# Fitting a minibinder to meiosis-specific nuclear structural protein 1

The binder covers a long helical surface, where glutamates and aspartates lie among hydrophobic side chains, on meiosis-specific nuclear structural protein 1 from commelinids. All structures and binding outcomes here are computed predictions, not assay results.

Target: SGKSRLKYEMRSHNEMVVAPMKKMSEDNQELTYVKNKGVKTEQRSKVVQGTLDVVTQKLRETEEENIFVRRKAKEKHSEYEEEMKSQEKFFHDQIENIHKALEDKEREFERLLQEERAKARQCDVDSGTTENRRLRKEQVQRFIDCQVKDVQEFEAEADQLIKAHEEKKVQLKKEYAAKEVELEKEFDAAFTGLMEKHKPGTFQASNSS

Starting binder: MKKKEKKLIKKLEKLIKEFNKKKDFTDKELKKMLKEAIKLEKEFLKLSKKGSISVVHARADAARLRRAIKAKRYK

Structure prediction before any mutation:
């Protein structure tokens, strides 16, 4: 009766008031914990995004520098090819002029030689001694020898022109190779500067204002 | 260097060597060598527009050989 009533009231108070309050407090603590984890995750995500943005910018700048250097290399190579092509044309025209001059000289000499031999034949028919025939043959031979010597001088000029052209081609190749090495040095310096600018530990937040 | 150009240059080198082997040739021998030298010179002329320095040298050598053969025939 009295003891039983008191036990009933104590049990009812605990089940209806104390236990529900404890569970509500535990749920609030768990909700706060989950909120705090969500805020930390959001902050870490913002840091990761900022790092990604820096790395993305570094890649873009590196790609732009690579494109610029490759364009410059192509321009230098085109300059070399244009200069080489121009030198080959200039040489070809000069050597063709010498060949034409030699052909003209040879044709004229053959005409003159036929005339000299006709004169010698006529002199032999009209009045000739053994001594006079020998002298005329010697004269014709000296005429031939002079032509051979003159032709050899033109041929030597052509040889020197060919050698000068070979030397010019070697010099142009050396000049292009030196320009290529200088461009490679410029690229290496620019790339090293980009790596130093974006070195780990130099990260900057874009909104520090 | 192209295969055709190499073959023609070797033919020219052989002809030059034959011409330099001896001092005296019959006119029949000189006519034969002259015909071959002219043929080689024409082939190198066709090829010279392509700009190989070896072809330019070969054309000049063929023309020089032709003139040297003609000089022996002027006697």

Replacements are always in the 75-residue binder, and its starting sequence is the initial working design.

## L45I+R59M

Problem: L45 grazes target E96, while R59 forms a salt bridge with E96 and rests against target H99. How does L45I+R59M change predicted binding?

Solution: It erodes it sharply, leaving no reliable pose. Methionine is long but uncharged, so the lost bridge is a likely cause.

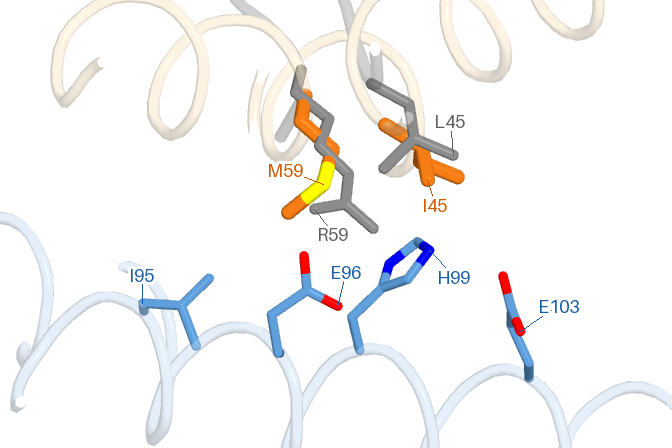
R59M and L45I near target E96 and H99, with old side chains gray, new ones orange and target residues blue. The close-ups each come from a single predicted structure, whose polar contacts are dashed; a bond that most other predictions lack is treated as absent in the text.

## I53R+R64E+K70E

Problem: I53 brushes target H165, R64 bridges to target E155 and D159, and K70 to target E106 and E110. What is the expected outcome of I53R+R64E+K70E?

Solution: Probably much diminished binding, with no dependable placement. Both new glutamates would face acids, which should repel them.

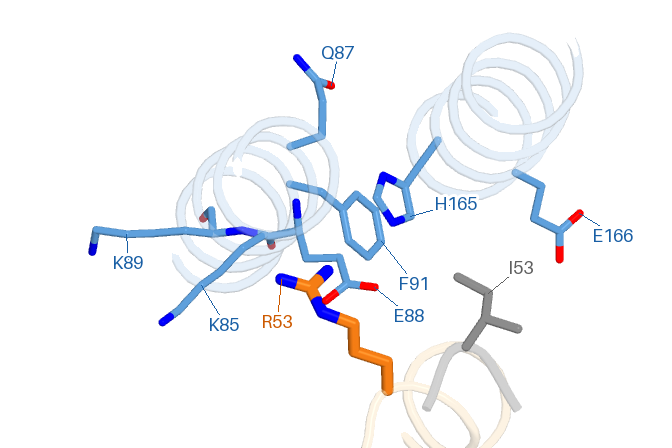
I53R, overlaid on the earlier pose, near target E88, H165 and E166.

## I53T+V56H

Problem: I53 and V56 lightly touch target H165 and I162, respectively. Does I53T+V56H make a better predicted binder?

Solution: Yes, and this becomes the working design. T53 hydrogen-bonds to target K169, and H56 nestles against target F91 and I162. A hydroxyl and a broad ring seem to turn marginal contacts into useful ones, though either could drive the gain.

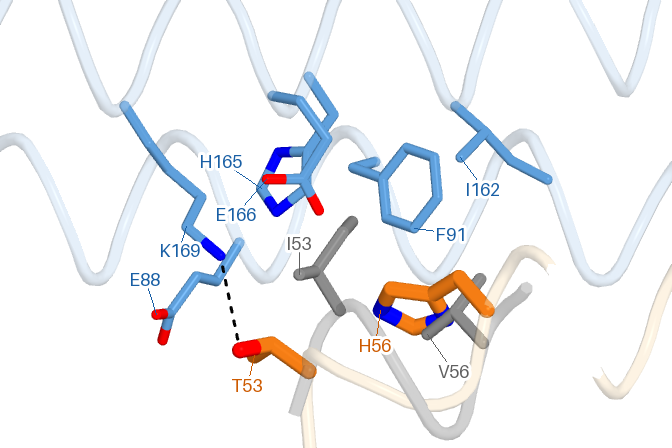
V56H and I53T near target F91, I162 and K169.

## R59L+Y74F

Problem: R59 pairs with target E96. Y74 lies against target F109, E110, L113 and I144, hydrogen-bonding to E110 and, through backbone, to target R117. How does R59L+Y74F change predicted binding?

Solution: It erodes it severely, and the pose becomes uncertain. Phenylalanine keeps the ring and drops only a hydroxyl, so R59's lost charge is the stronger suspect.

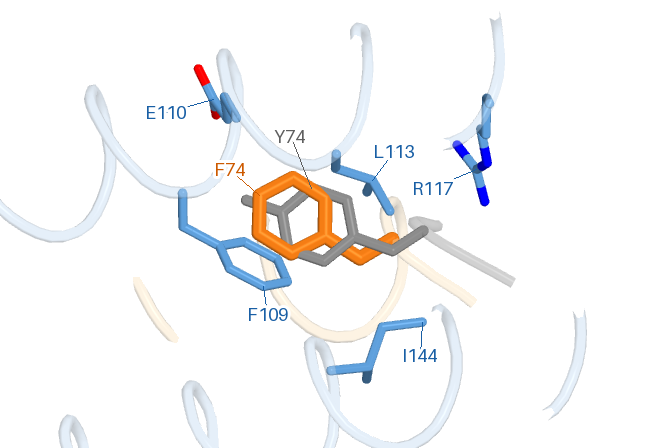
Y74F near target F109, E110 and L113.

## H57F+R64Y

Problem: H57 leans on target I162, and R64 bridges to target E155 and D159. What is the expected outcome of H57F+R64Y?

Solution: Probably far weaker binding, with no trustworthy pose. Neutral rings likely cannot compensate for two salt bridges.

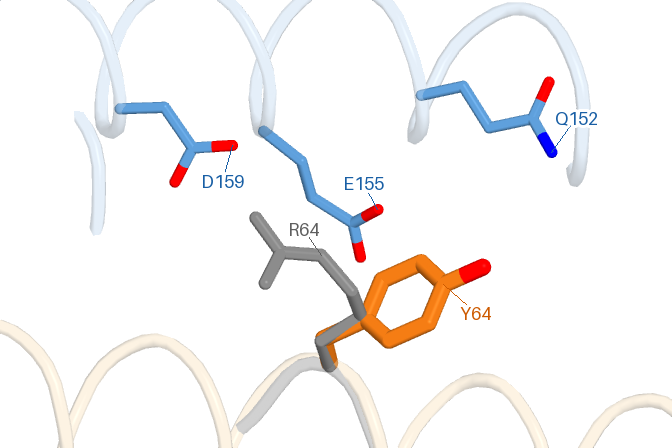
R64Y, overlaid on the earlier pose, near target E155 and D159.

## L45R+R66K+K70R

Problem: L45 skims target E96, while R66 and K70 now pair with target E106 and E110, respectively. Does L45R+R66K+K70R make a better predicted binder?

Solution: No, a much worse one. Yet K66 keeps its bridge, R70 reaches both glutamates, R45 grazes target E103, and binder H56 shifts from target F91 to I95. These contacts do not explain the drop.

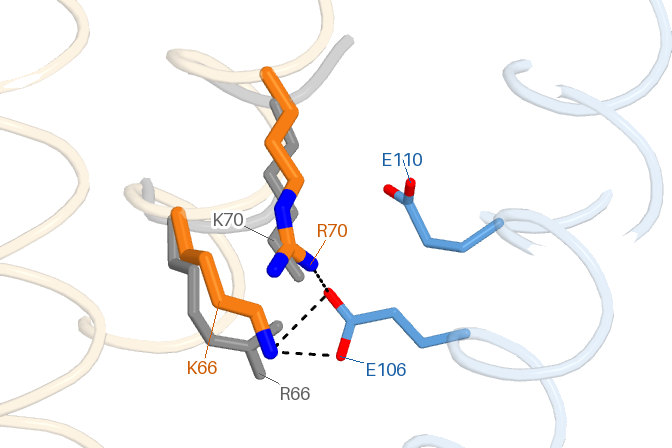
K70R and R66K near target E106 and E110.

## R66Y+R67E

Problem: R66 bridges to target E106. R67 lies against target L102 and bridges to target E106 and E155. How does R66Y+R67E change predicted binding?

Solution: It erodes it greatly, and no convincing complex emerges. Removing two positive charges and placing an acid between acids probably accounts for this.

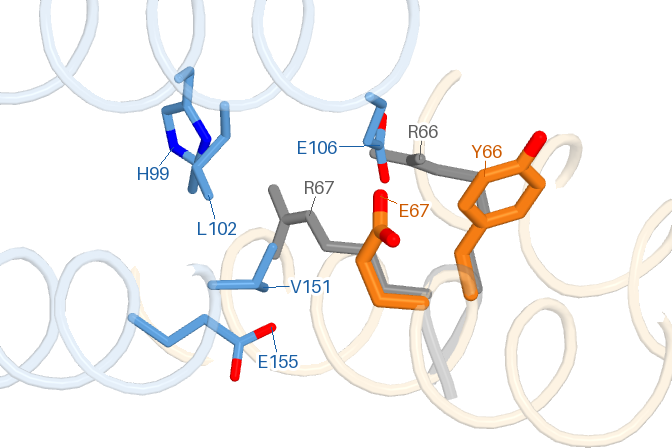
R67E and R66Y, overlaid on the earlier pose, near target L102, E106 and E155.

## R67Y+A71V+K75Q

Problem: R67 links target E106 and E155, A71 brushes target V148, and K75 rests on target Q141. What is the expected outcome of R67Y+A71V+K75Q?

Solution: Probably much diminished binding, without a reliable pose. Tyrosine cannot reproduce R67's bridges, though the other replacements may contribute.

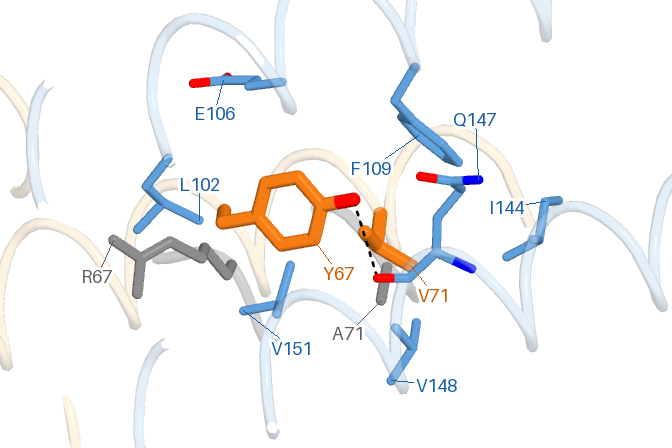
R67Y and A71V near target L102, E106 and V148.

## H56F+R64E+R67V

Problem: H56 contacts target F91 and I162, while R64 and R67 both bridge to target E155. Does H56F+R64E+R67V make a better predicted binder?

Solution: No, a far worse one, with no settled position. E155 would lose both partners and gain a repelling neighbor, which could mask any effect of F56.

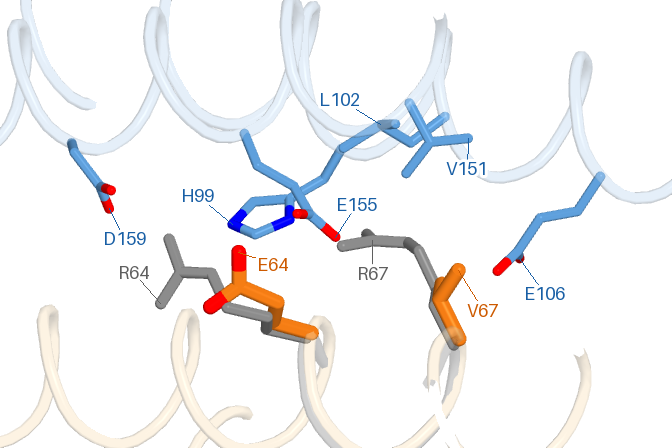
R67V and R64E, overlaid on the earlier pose, near target E106, E155 and D159.

## H56Y+K75L

Problem: H56 sits against target F91 and I162, and K75 against target Q141. How does H56Y+K75L change predicted binding?

Solution: It erodes it steeply, leaving the pose in doubt. Tyrosine may be too bulky, or the binder's tip may need its positive charge.

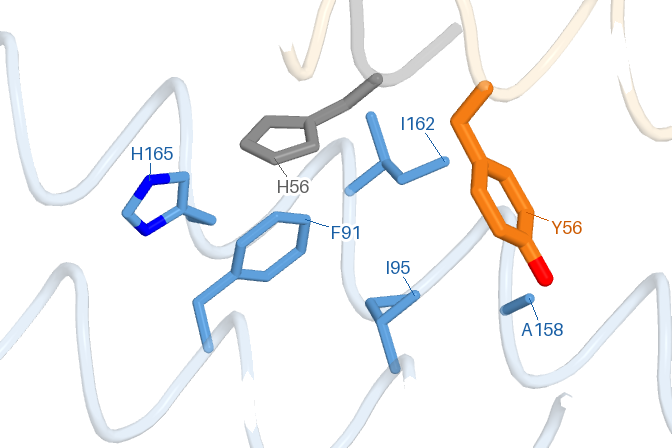
H56Y near target F91, I95 and I162.

## H57R+Y74F+K75R

Problem: H57 touches target I162, and K75 touches target Q141. Y74 covers the target's F109 patch and hydrogen-bonds to target E110. What is the expected outcome of H57R+Y74F+K75R?

Solution: Probably improved binding, making this the working design. R57 keeps I162 and bridges to target D159. R75 contacts target Q141 and I144, adding a backbone hydrogen bond to Q141 and a bridge to target D145. F74 retains the packing without the bond to E110, and binder H56 moves from target F91 to I95.

The new charge pairs plausibly help, although no replacement is isolated. Y74F is tolerated here, which points to R59L as the earlier culprit.

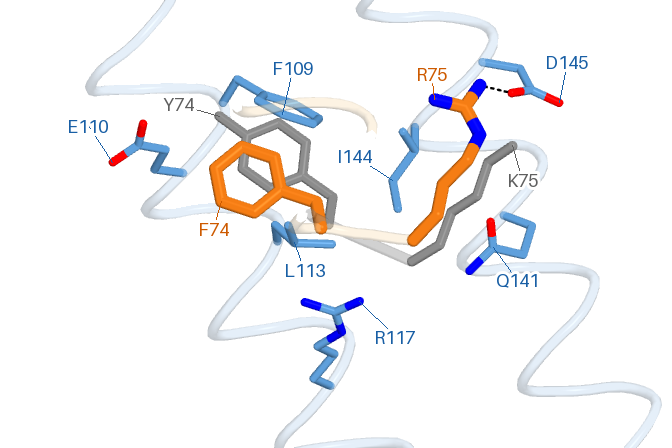
Y74F and K75R near target F109, Q141, I144 and D145.

## L45H+S48Q+F74L

Problem: L45 and S48 graze target E96 and H92, respectively, while F74 covers target F109, E110, L113 and I144. Does L45H+S48Q+F74L make a better predicted binder?

Solution: No, it is about the same, so the working design stays. H45 still grazes E96, Q48 has no steady partner, and L74 keeps F109, L113 and the backbone bond to target R117.

Binder H56 gains target E88 and H92, T53's bond to target K169 becomes a backbone one, and R75 loses its bond to target Q141. Leucine seems to preserve enough hydrophobic contact, though gains and losses may cancel.

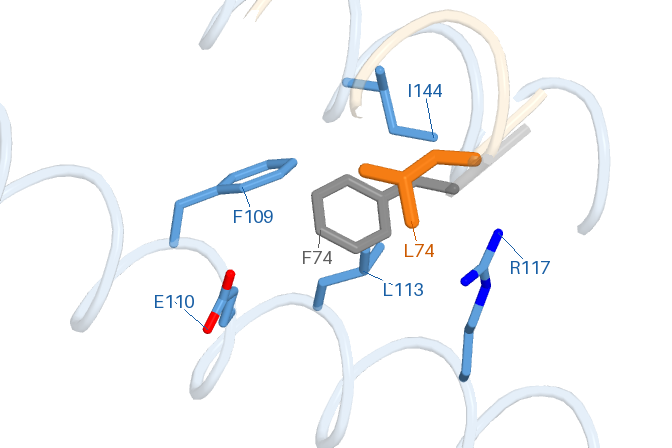
F74L near target F109, L113 and I144.

## T53V+R75L

Problem: T53 touches target E88 and hydrogen-bonds to target K169, while R75 engages target Q141, I144 and D145. How does T53V+R75L change predicted binding?

Solution: It erodes it markedly. V53 rests on target E166, and L75 keeps only I144. Binder R57 loses target D159 and I162, and H56 returns to target F91. Removing polar anchors at both ends probably loosens the helix between them.

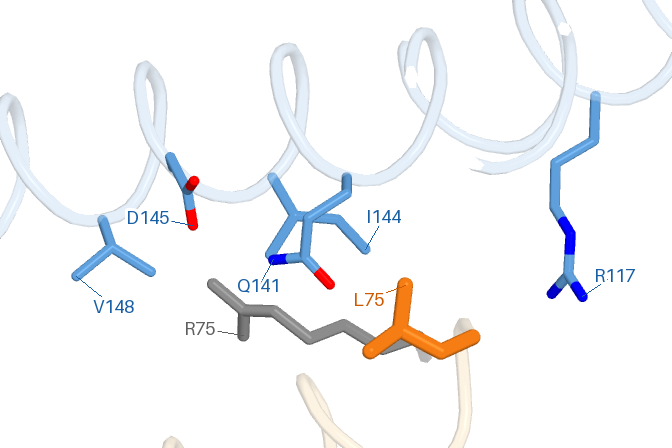
R75L near target Q141, I144 and D145.

## L45H+R59L+K70Y

Problem: L45 skims target E96, R59 bridges to it, and K70 bridges to target E110. What is the expected outcome of L45H+R59L+K70Y?

Solution: Probably far weaker binding, with no credible pose. L45H is tolerated in an earlier design, so the two lost charges are likelier causes.

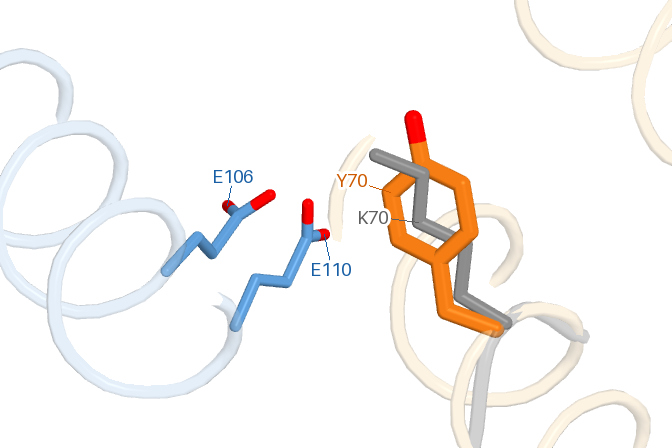
K70Y, overlaid on the earlier pose, near target E106 and E110.

## R59H+A60I

Problem: R59 pairs with target E96, and A60 lightly touches target H99 and I162. Does R59H+A60I make a better predicted binder?

Solution: No, a much worse one, with an uncertain placement. Histidine is shorter than arginine and mostly neutral, and isoleucine may crowd the interface.

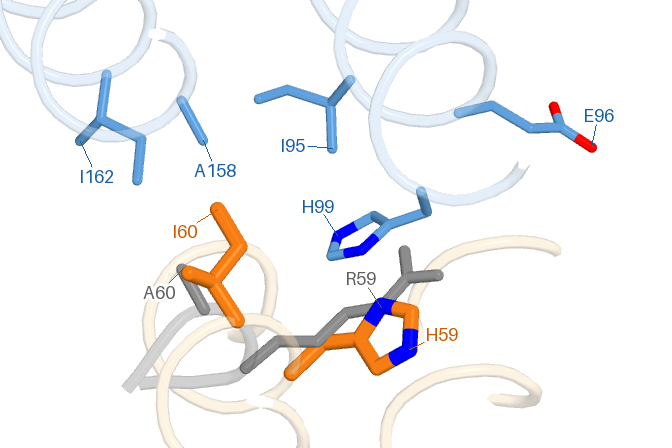
A60I and R59H near target E96, H99 and I162.

## R59E+K70Q+F74L

Problem: R59 and K70 bridge to target E96 and E110, respectively, and F74 covers the target's F109 patch. How does R59E+K70Q+F74L change predicted binding?

Solution: It erodes it drastically, leaving no dependable pose. Since F74L is tolerated earlier, suspicion falls on reversing one charge and erasing another.

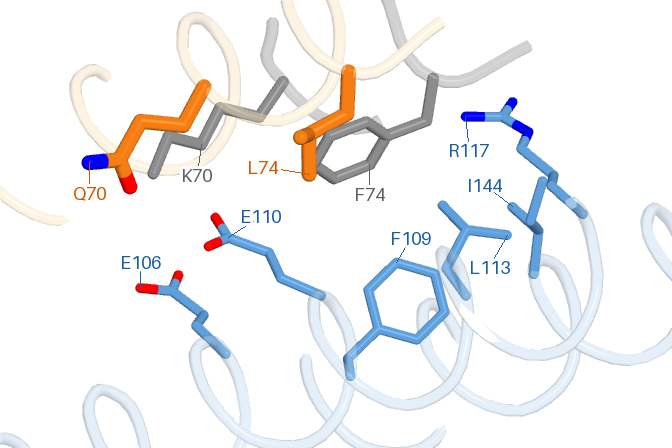
F74L and K70Q near target F109, E110 and L113.

## R59P+F74M

Problem: R59 contacts target E96 and H99, and F74 lies against target F109, L113 and I144. What is the expected outcome of R59P+F74M?

Solution: Probably greatly diminished binding, without a reliable complex. Proline removes the charge and may disrupt the helix, obscuring methionine's effect.

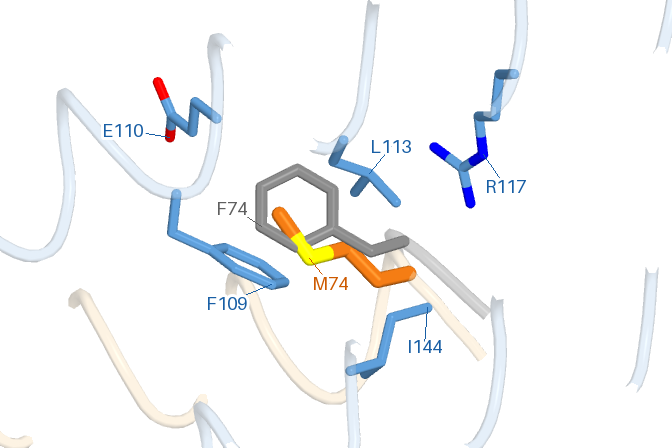
F74M near target F109, L113 and I144.

## What the predictions favor

The best design carries I53T+V56H+H57R+Y74F+K75R. Its interface is confidently modelled, and its predicted binding is far better than the start's.

Final binder: MKKKEKKLIKKLEKLIKEFNKKKDFTDKELKKMLKEAIKLEKEFLKLSKKGSTSVHRARADAARLRRAIKAKRFR

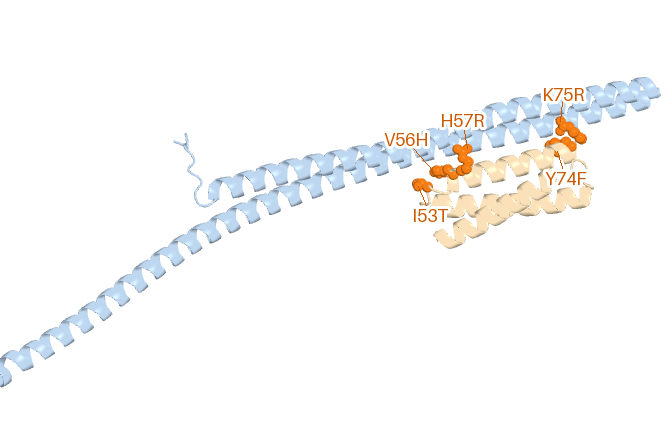
The final complex, with the target pale blue, the binder pale orange and side chains that differ from the start as orange spheres.

The predictions favor a row of positive side chains along the binder's third helix. R59 meets target E96, R64 meets E155 and D159, R66 meets E106, R67 meets E106 and E155, and K70 meets E110. Arginines at binder positions 57 and 75 extend this row to target D159 and D145.

Binder position 74 suits a hydrophobic side chain against target F109 and L113, with phenylalanine in the best design and leucine tolerated. At the other end, the predictions favor the binder's hydrogen-bonding T53 beside target K169, together with its H56 against target I95 and I162.

Avoid neutralizing or reversing the charged row. Every design that does so is predicted to bind far worse, although each carries several replacements. Larger rings at binder position 56 and leucine at 75 also appear only in much poorer designs, and even swapping lysine and arginine at 66 and 70 may be unsafe.